Interviewer: The starting design is a 92-residue minibinder: EPETYAEVVAALAEYAREILDDDGEKIAILLEQLLKEEADEEEAEQILASIINIVMNAMRNAKGKKRNDLKIVFSLLRKLIEMLEEAEEEEQ

Its target is an Hpt domain-containing protein from an unclassified Psychrosphaera, possibly just one domain of it: MAIDGISQIDGFDTGLGIKNCMDDESLYLSIVGMYVTQLKQNVIDLQAQFDLSDWESYGKTCHSIKGASASVGAVKIQQESSVLEAAGKNSDELTISDLHNEFLQLLSTTYEALESL

Predicted structure:
Amino acid sequence: MAIDGISQIDGFDTGLGIKNCMDDESLYLSIVGMYVTQLKQNVIDLQAQFDLSDWESYGKTCHSIKGASASVGAVKIQQESSVLEAAGKNSDELTISDLHNEFLQLLSTTYEALESL
Amino acid sequence: EPETYAEVVAALAEYAREILDDDGEKIAILLEQLLKEEADEEEAEQILASIINIVMNAMRNAKGKKRNDLKIVFSLLRKLIEMLEEAEEEEQ
């Protein structure tokens, strides 16, 4: 997995992510690898939470995604997870239902792209 | 100066509790789970990712003295990650 490859993924700011790792590129790559593992589990958890109408847990999972995304510089996922975190906190089922499938598609497409590098 | 895996984990748990209050306790619990070796490699990566997320989030929000204190926690986290990566390489 190379920095240039990650930078080509839509919504990734590797400059920001490396800065968050105190300019340690090796650490950044390790953290991105762990981010892939987290996203796979997040997709599973969000679908289960959505099916159970567990909006509180849904919001908490989105909060976790937001933090991890900020760390690696995944700014698009960070922004979308922030919206869904707020919707979960407010039990805003309509917003979650409108965005849920597209959000999971974004997460899945992203971890698939990272794995292909 | 060499440090053992157990020493790094103990130091990380101690400083996390001291500096991060409730978040530090979450980190310490996750570290205990990681040490028990009941998790497979995928589970261990998820546990470590959770610890990283907490530390990195605290680092972004920290100001002044707390930010400097968190550099110690960050340094220990980096060392833990390095040790775990070395252990994986030896198994392969």

How does the binder sit?

Designer: It binds through its third and fourth helices. Binder Leu48, Ile52 and Ile81 gather around target Met34, while binder Met59, Lys71 and Phe74 meet the target's loop residue Met22. Binder Arg78 forms a salt bridge with target Asp24. These structures and the binding effects to come, however plausible, are predictions rather than measurements.

Interviewer: The first round is L48F/R60V/F74T. Binder Leu48 touches target Met34, Arg60 hydrogen-bonds to target Ser71, and Phe74 rests against target Cys21, Met22 and Leu27. Does affinity improve?

Designer: No, predicted affinity drops sharply, so the start remains our baseline, the design each variant is built on. No reliable pose emerges, and I can't single out one mutation.

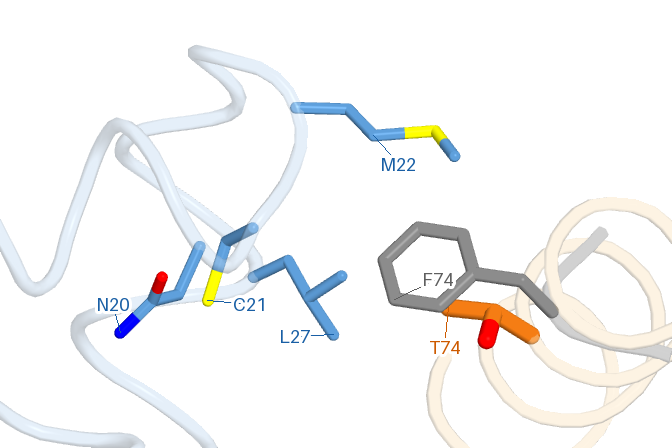
F74T, overlaid on the earlier pose near target Cys21, Met22 and Leu27, with the old side chain gray, the new one orange and target residues blue. Each close-up shows one of several predicted models, with close polar atoms joined by dashes; the description keeps to bonds found in a majority of the models.

Interviewer: R78K changes the residue bridging to target Asp24. Is it favourable or unfavourable?

Designer: Neither; it looks neutral in the prediction and isn't carried forward. Binder Lys78 keeps the bridge and leans on target Leu27. Binder Ala49 gains contact with target Met34, while binder Met56 loses target Cys21. Conserving the charge probably preserves what matters here.

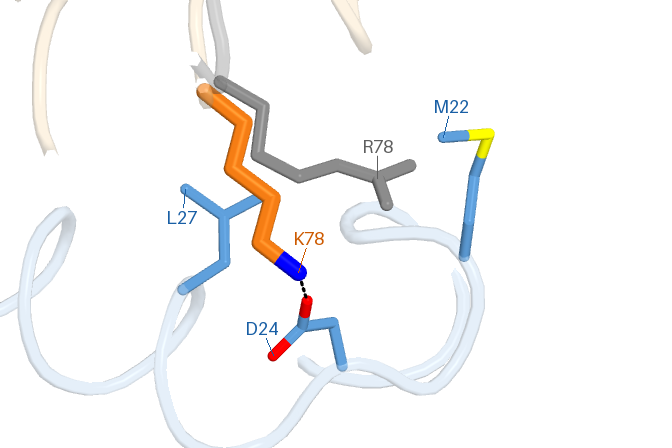
R78K beside target Met22, Asp24 and Leu27.

Interviewer: R78Q/I81M changes that same arginine and an isoleucine lying against target Met34. Is it an improvement over the baseline?

Designer: No, it's a predicted step backward. There is no dependable pose, but neutral glutamine cannot form a salt bridge, which may contribute.

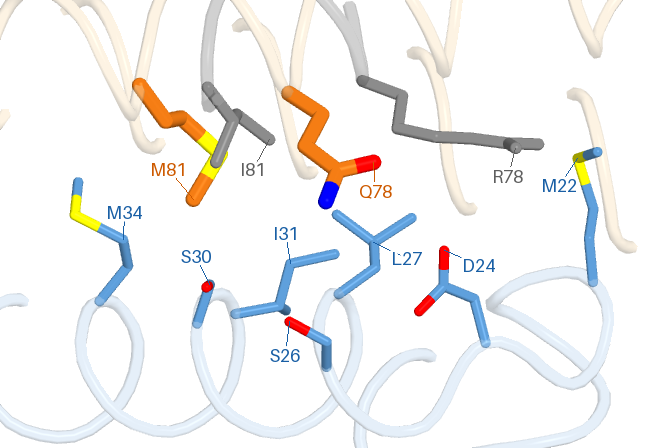
R78Q/I81M with target residues including Asp24, Leu27 and Met34.

Interviewer: Q46I replaces a glutamine that only grazes target Thr37 and Gln41. Would you keep it or drop it?

Designer: Either way; computed binding hardly shifts, so the baseline keeps Gln46. The isoleucine settles against both target residues, and binder Ala49 meets target Gln38, but the added contact brings no evident benefit.

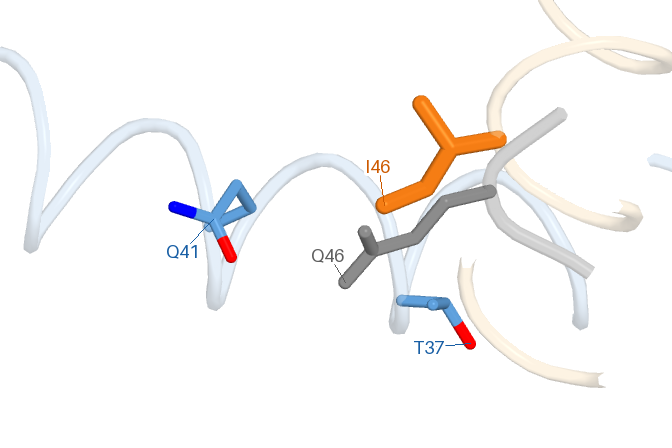
Q46I beside target Thr37 and Gln41.

Interviewer: Does R78T, replacing the partner of target Asp24, favour or disfavour binding?

Designer: It disfavours predicted binding and is set aside. The binder can't be placed with confidence. Threonine is short and uncharged, so losing the salt bridge is a likely cause.

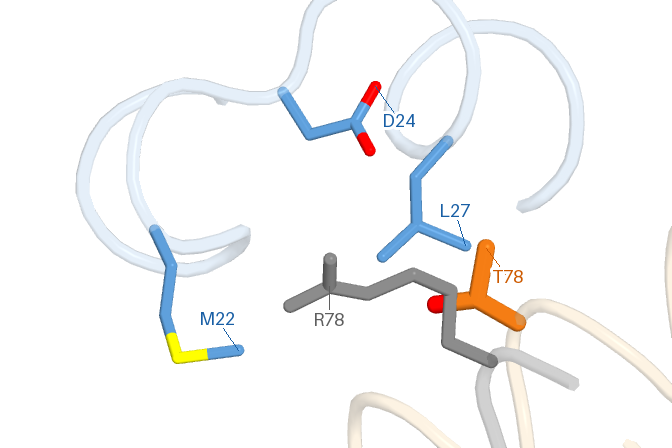
R78T near target Met22, Asp24 and Leu27.

Interviewer: Next is Q46H/R60L/K71V. The old side chains respectively skim target Thr37 and Gln41, hydrogen-bond to target Ser71, and touch target Met22. Is the binder stickier?

Designer: No, it's modelled as less sticky, and the baseline stands. Leucine cannot make arginine's side-chain hydrogen bond, but with simultaneous changes and an uncertain pose, the cause stays open.

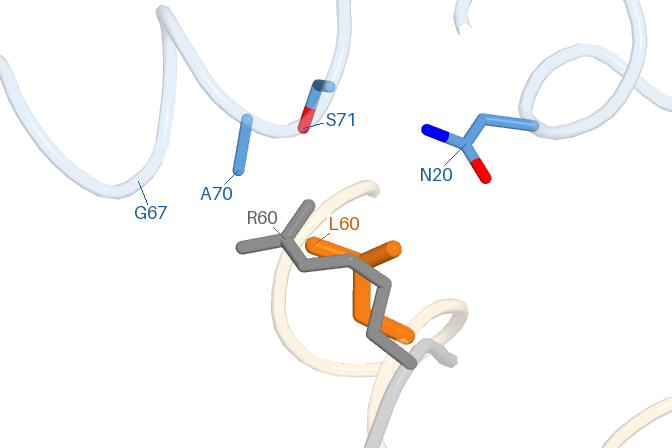
R60L near target Asn20, Gly67, Ala70 and Ser71.

Interviewer: K71R/R78Y/E85D alters the contact with target Met22, the bridge to target Asp24 and a hydrogen bond to target Ser30. Does affinity improve?

Designer: No, computed affinity falls steeply, and the variant is dropped without a trustworthy pose. Binder position 78 again loses its charge, and the shorter aspartate might not reach target Ser30, though neither effect is isolated.

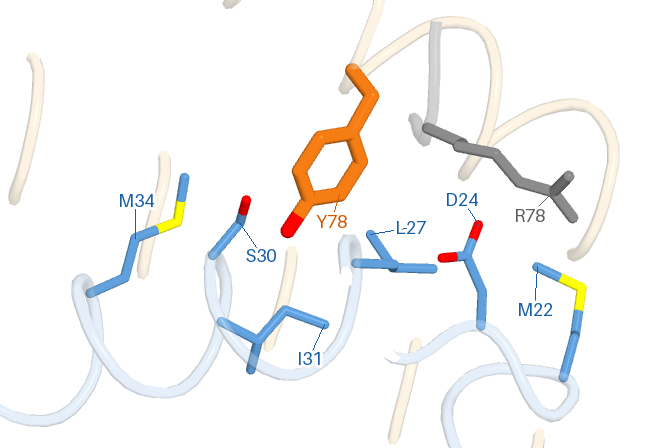
R78Y with target residues including Asp24, Leu27 and Ser30.

Interviewer: F74W enlarges the ring that sits against target Cys21, Met22 and Leu27. Favourable or unfavourable?

Designer: Unfavourable in the prediction, so it isn't kept. No clear binding arrangement emerges. Tryptophan may be too bulky to fit beside the target's loop.

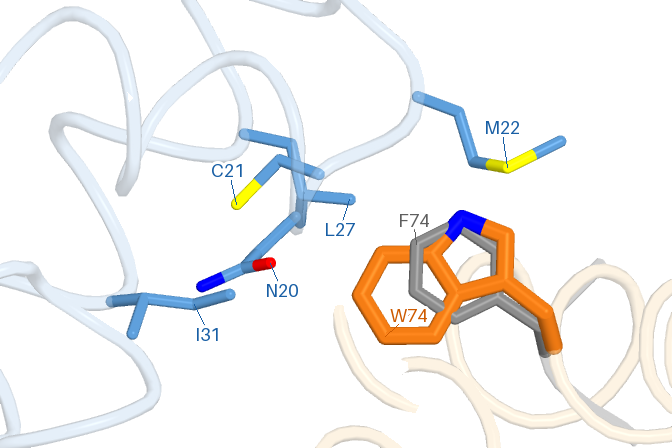
F74W with target residues including Cys21, Met22 and Leu27.

Interviewer: A49H/F74Y/I81L changes that ring too, plus an alanine brushing target Met34 and Gln38 and the isoleucine on target Met34. Is it an improvement?

Designer: No, it's a large predicted step backward, and we stay with the baseline. Histidine and tyrosine both add bulk and polarity near greasy target residues, but without a credible pose that explanation is tentative.

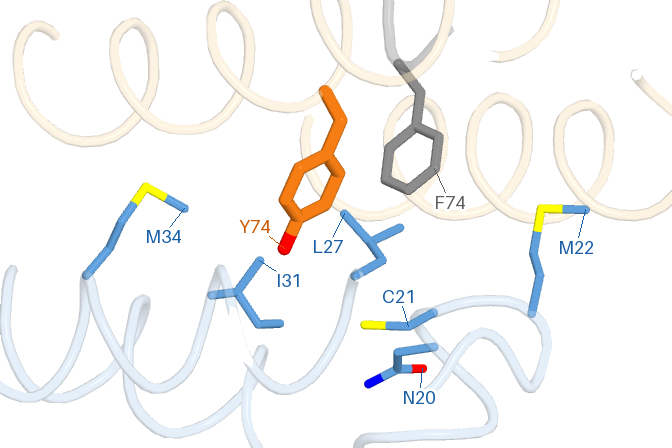
F74Y with target residues including Cys21, Met22 and Leu27.

Interviewer: E45K/F74L replaces the glutamate hydrogen-bonded to target Thr37 and the ring on target Cys21, Met22 and Leu27. Keep it or drop it?

Designer: Keep it; predicted binding improves, and this becomes the baseline. Binder Leu74 holds target Met22 and Leu27, binder Lys45 only grazes target Thr37, and binder Met59 loses target Met22. Those thinner contacts don't explain the gain. Leucine may fit more easily, or the charge reversal may suit this acidic target.

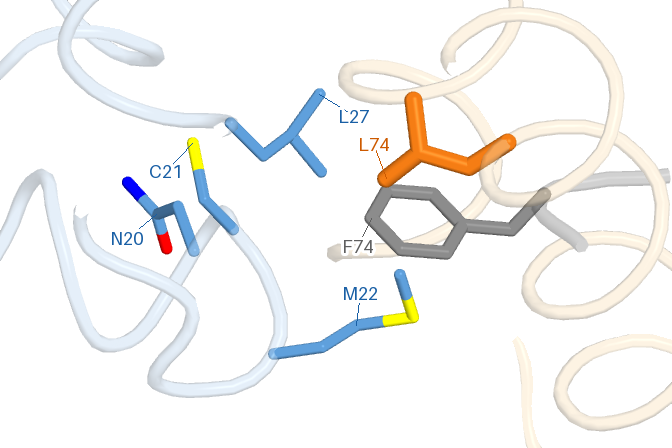
F74L beside target Asn20, Cys21, Met22 and Leu27.

Interviewer: E42L/L74Y changes a glutamate that scarcely reaches target Thr37 and the new leucine on target Met22 and Leu27. Does it favour binding?

Designer: It strongly disfavours modelled binding and is discarded. The pose is unresolved. Both variants with binder Tyr74 fare badly, suggesting a poor fit, although neither tests tyrosine alone.

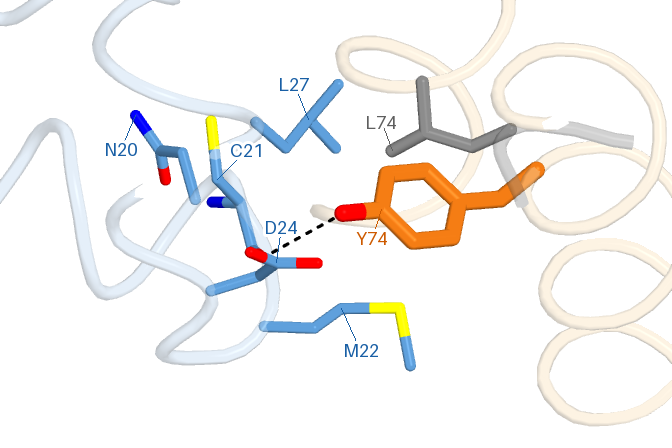
L74Y with target residues including Met22, Asp24 and Leu27.

Interviewer: K45N replaces the lysine that just brushes target Thr37. Does that make the binder stickier?

Designer: No, it's predicted to be less sticky, so binder Lys45 stays. Asparagine makes only glancing contact with target Met34. The contacts explain little; lysine's charge or length may be useful.

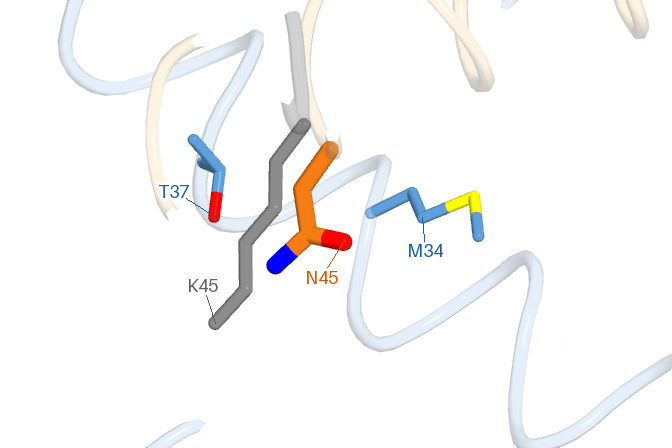
K45N near target Met34 and Thr37.

Interviewer: L48M swaps a leucine resting on target Met34. Does affinity improve?

Designer: No, computed affinity is steady, and the baseline retains Leu48. Methionine lies against the same target residue, so another flexible hydrophobic side chain of similar size seems acceptable.

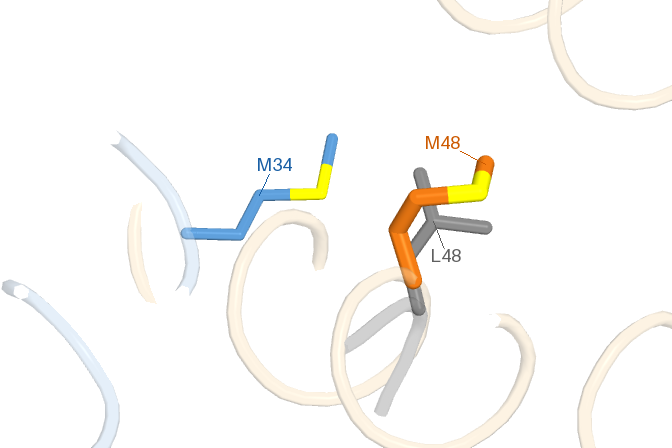
L48M beside target Met34.

Interviewer: And L48H, at that same contact with target Met34: favourable or unfavourable?

Designer: Strongly unfavourable by prediction, so it's dropped. There's no reliable pose, but a polar ring is probably a poor substitute for leucine beside a methionine.

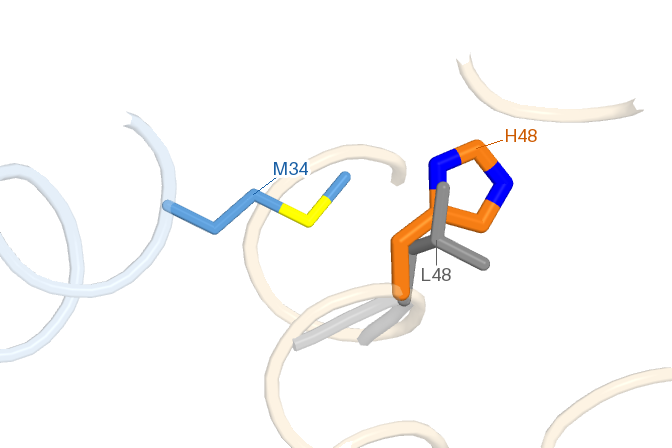
L48H, overlaid on the earlier pose beside target Met34.

Interviewer: Binder Arg78 now bridges to target Asp24, hydrogen-bonds to target Ser26 and touches target Leu27. Is R78P an improvement?

Designer: No, it's a computed step backward and isn't adopted. Proline touches target Leu27 and Ser30 but loses both polar interactions, and binder Leu74 loses target Met22. Those losses probably hurt, and proline may also distort the helix.

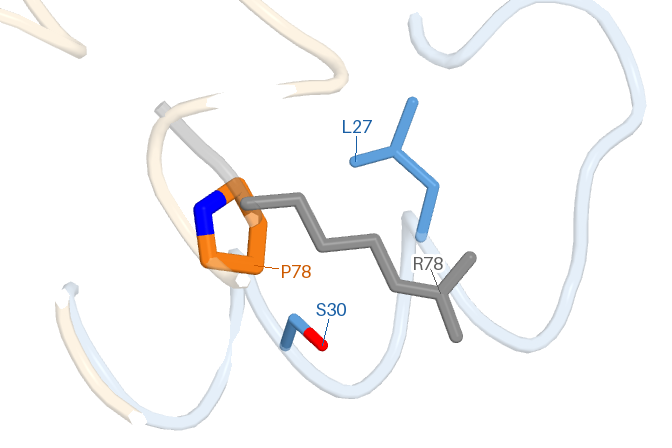
R78P near target Leu27 and Ser30, with the old binder overlaid on the new pose.

Interviewer: R78K comes up on this baseline too, replacing the arginine on target Asp24, Ser26 and Leu27. Keep it or drop it?

Designer: Keep it; predicted binding improves greatly, making this the baseline. Lysine retains the bridge and lies against target Asp24 and Leu27, without the bond to target Ser26. The contacts don't account for so large a gain. The same mutation is neutral before E45K/F74L, so its value appears to depend on the surrounding sequence.

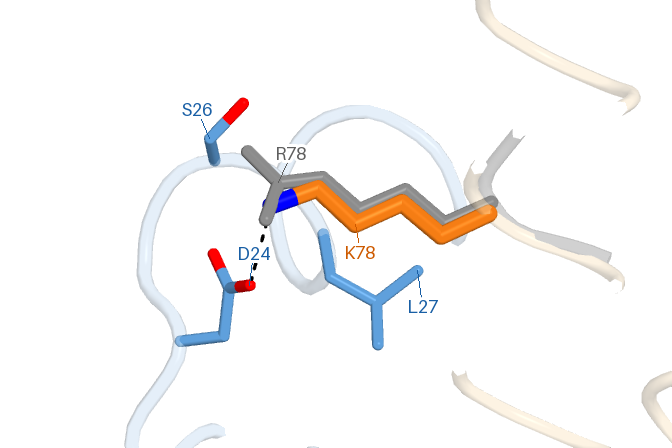
R78K beside target Asp24, Ser26 and Leu27.

Interviewer: Q46I also returns, with the glutamine now just skimming target Thr37. Does it favour or disfavour binding?

Designer: It disfavours computed binding here, so the baseline holds. Binder Ile46 meets target Gln41, and binder Leu48 picks up contact with target Met34. Nothing in those contacts explains the decline.

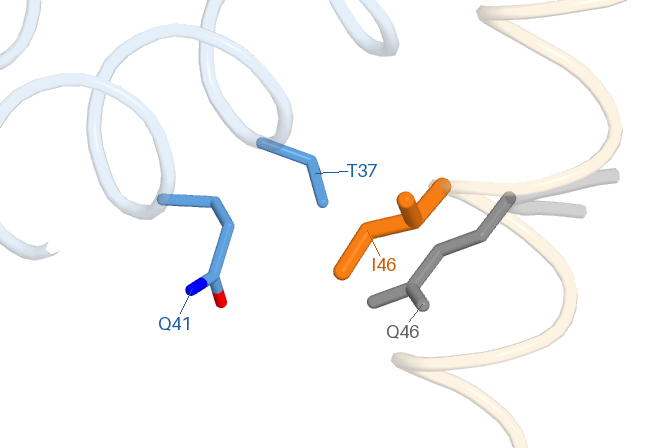
Q46I near target Thr37 and Gln41.

Interviewer: Q46I/A49L/M56Q replaces that glutamine again, along with the alanine now against target Met34 and Gln38 and the methionine against target Asn20 and Ser71. Is it stickier?

Designer: Yes, it's modelled as stickier, and all three mutations enter the baseline. Binder Ile46 touches target Gln38 and Gln41, and binder Leu49 reaches target Met34, Tyr35 and Ala68. Binder Gln56 hydrogen-bonds to target Ser71 and the backbone of target Asn20.

Elsewhere, binder Glu42 and Lys45 settle onto target Thr37, the lysine also meeting target Met34. Binder Ile52, Asn53 and Arg60 lose their links to target Met34, Gln38 and Ala70, respectively. Fuller hydrophobic packing and the new hydrogen bonds plausibly help. Since Q46I alone hurts, the gain seems to need one or both of its companions.

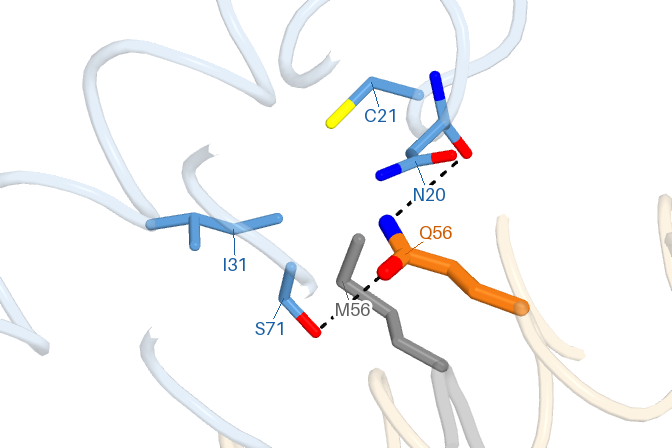
M56Q beside target Asn20, Cys21, Ile31 and Ser71.

Interviewer: I47V/N53V changes an isoleucine with no lasting target contact and an asparagine hydrogen-bonded to target Ser71 and the backbone of target Gly67. Does affinity improve?

Designer: No, predicted affinity drops sharply, and the baseline stays. No convincing pose emerges. Valine cannot make those hydrogen bonds, a likely cost, though I47V could also disturb the binder's own packing.

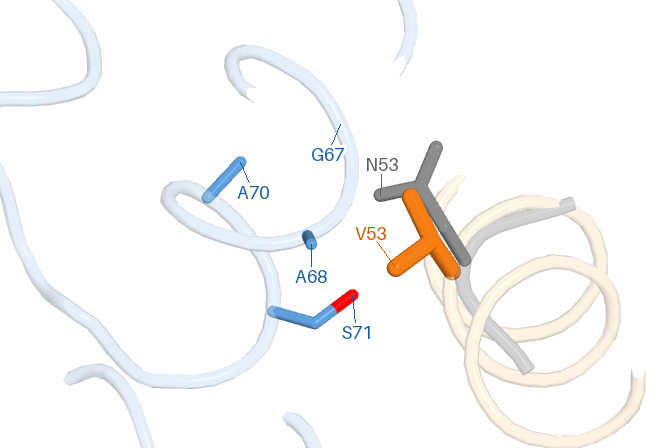
N53V, overlaid on the earlier pose near target Gly67, Ala68, Ala70 and Ser71.

Interviewer: Which design is best overall?

Designer: The one carrying E45K/Q46I/A49L/M56Q/F74L/R78K. Its interface is confidently modelled, and it is predicted to bind far better than the start. Its sequence is: EPETYAEVVAALAEYAREILDDDGEKIAILLEQLLKEEADEEEAKIILLSIINIVQNAMRNAKGKKRNDLKIVLSLLKKLIEMLEEAEEEEQ

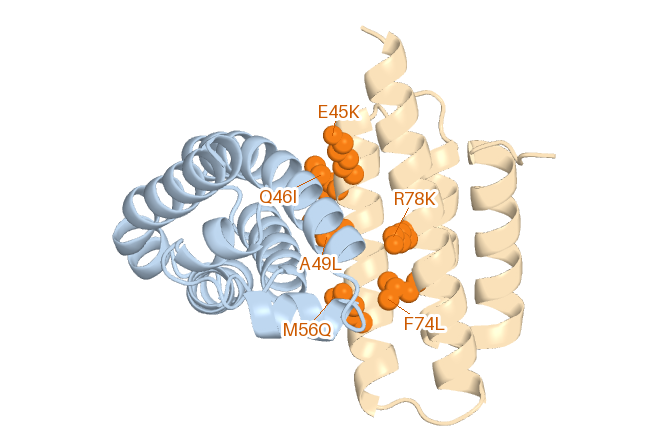
The final complex, with the target pale blue, the binder pale orange and side chains that differ from the start as orange spheres.

Interviewer: What does this target want from a binder?

Designer: The predictions favour a hydrophobic centre with polar contacts around it. Binder Leu49 and Ile81 cover target Met34, binder Ile52 meets target Ile31, and binder Leu74 meets target Leu27. Binder Met59 and Lys71 lie against target Met22, while binder Glu42, Lys45 and Ile46 line the target helix around Thr37 to Gln41.

Among polar contacts, they favour a positive side chain at binder position 78 facing target Asp24, preferably lysine once E45K/F74L is present. The best design also has amides at binder positions 53 and 56, bonding to target Ser71 and the target backbone, and binder Glu85 bonding to target Ser30.

On the binder, the predictions argue against uncharged residues at 78, tryptophan at 74, asparagine at 45 and histidine at 48, where leucine or methionine serves. Tyrosine or threonine at 74 and valine at 53 are also suspect, though they appear only in combinations. Extra contact alone doesn't ensure better predicted binding, so judge each mutation in the sequence that will carry it.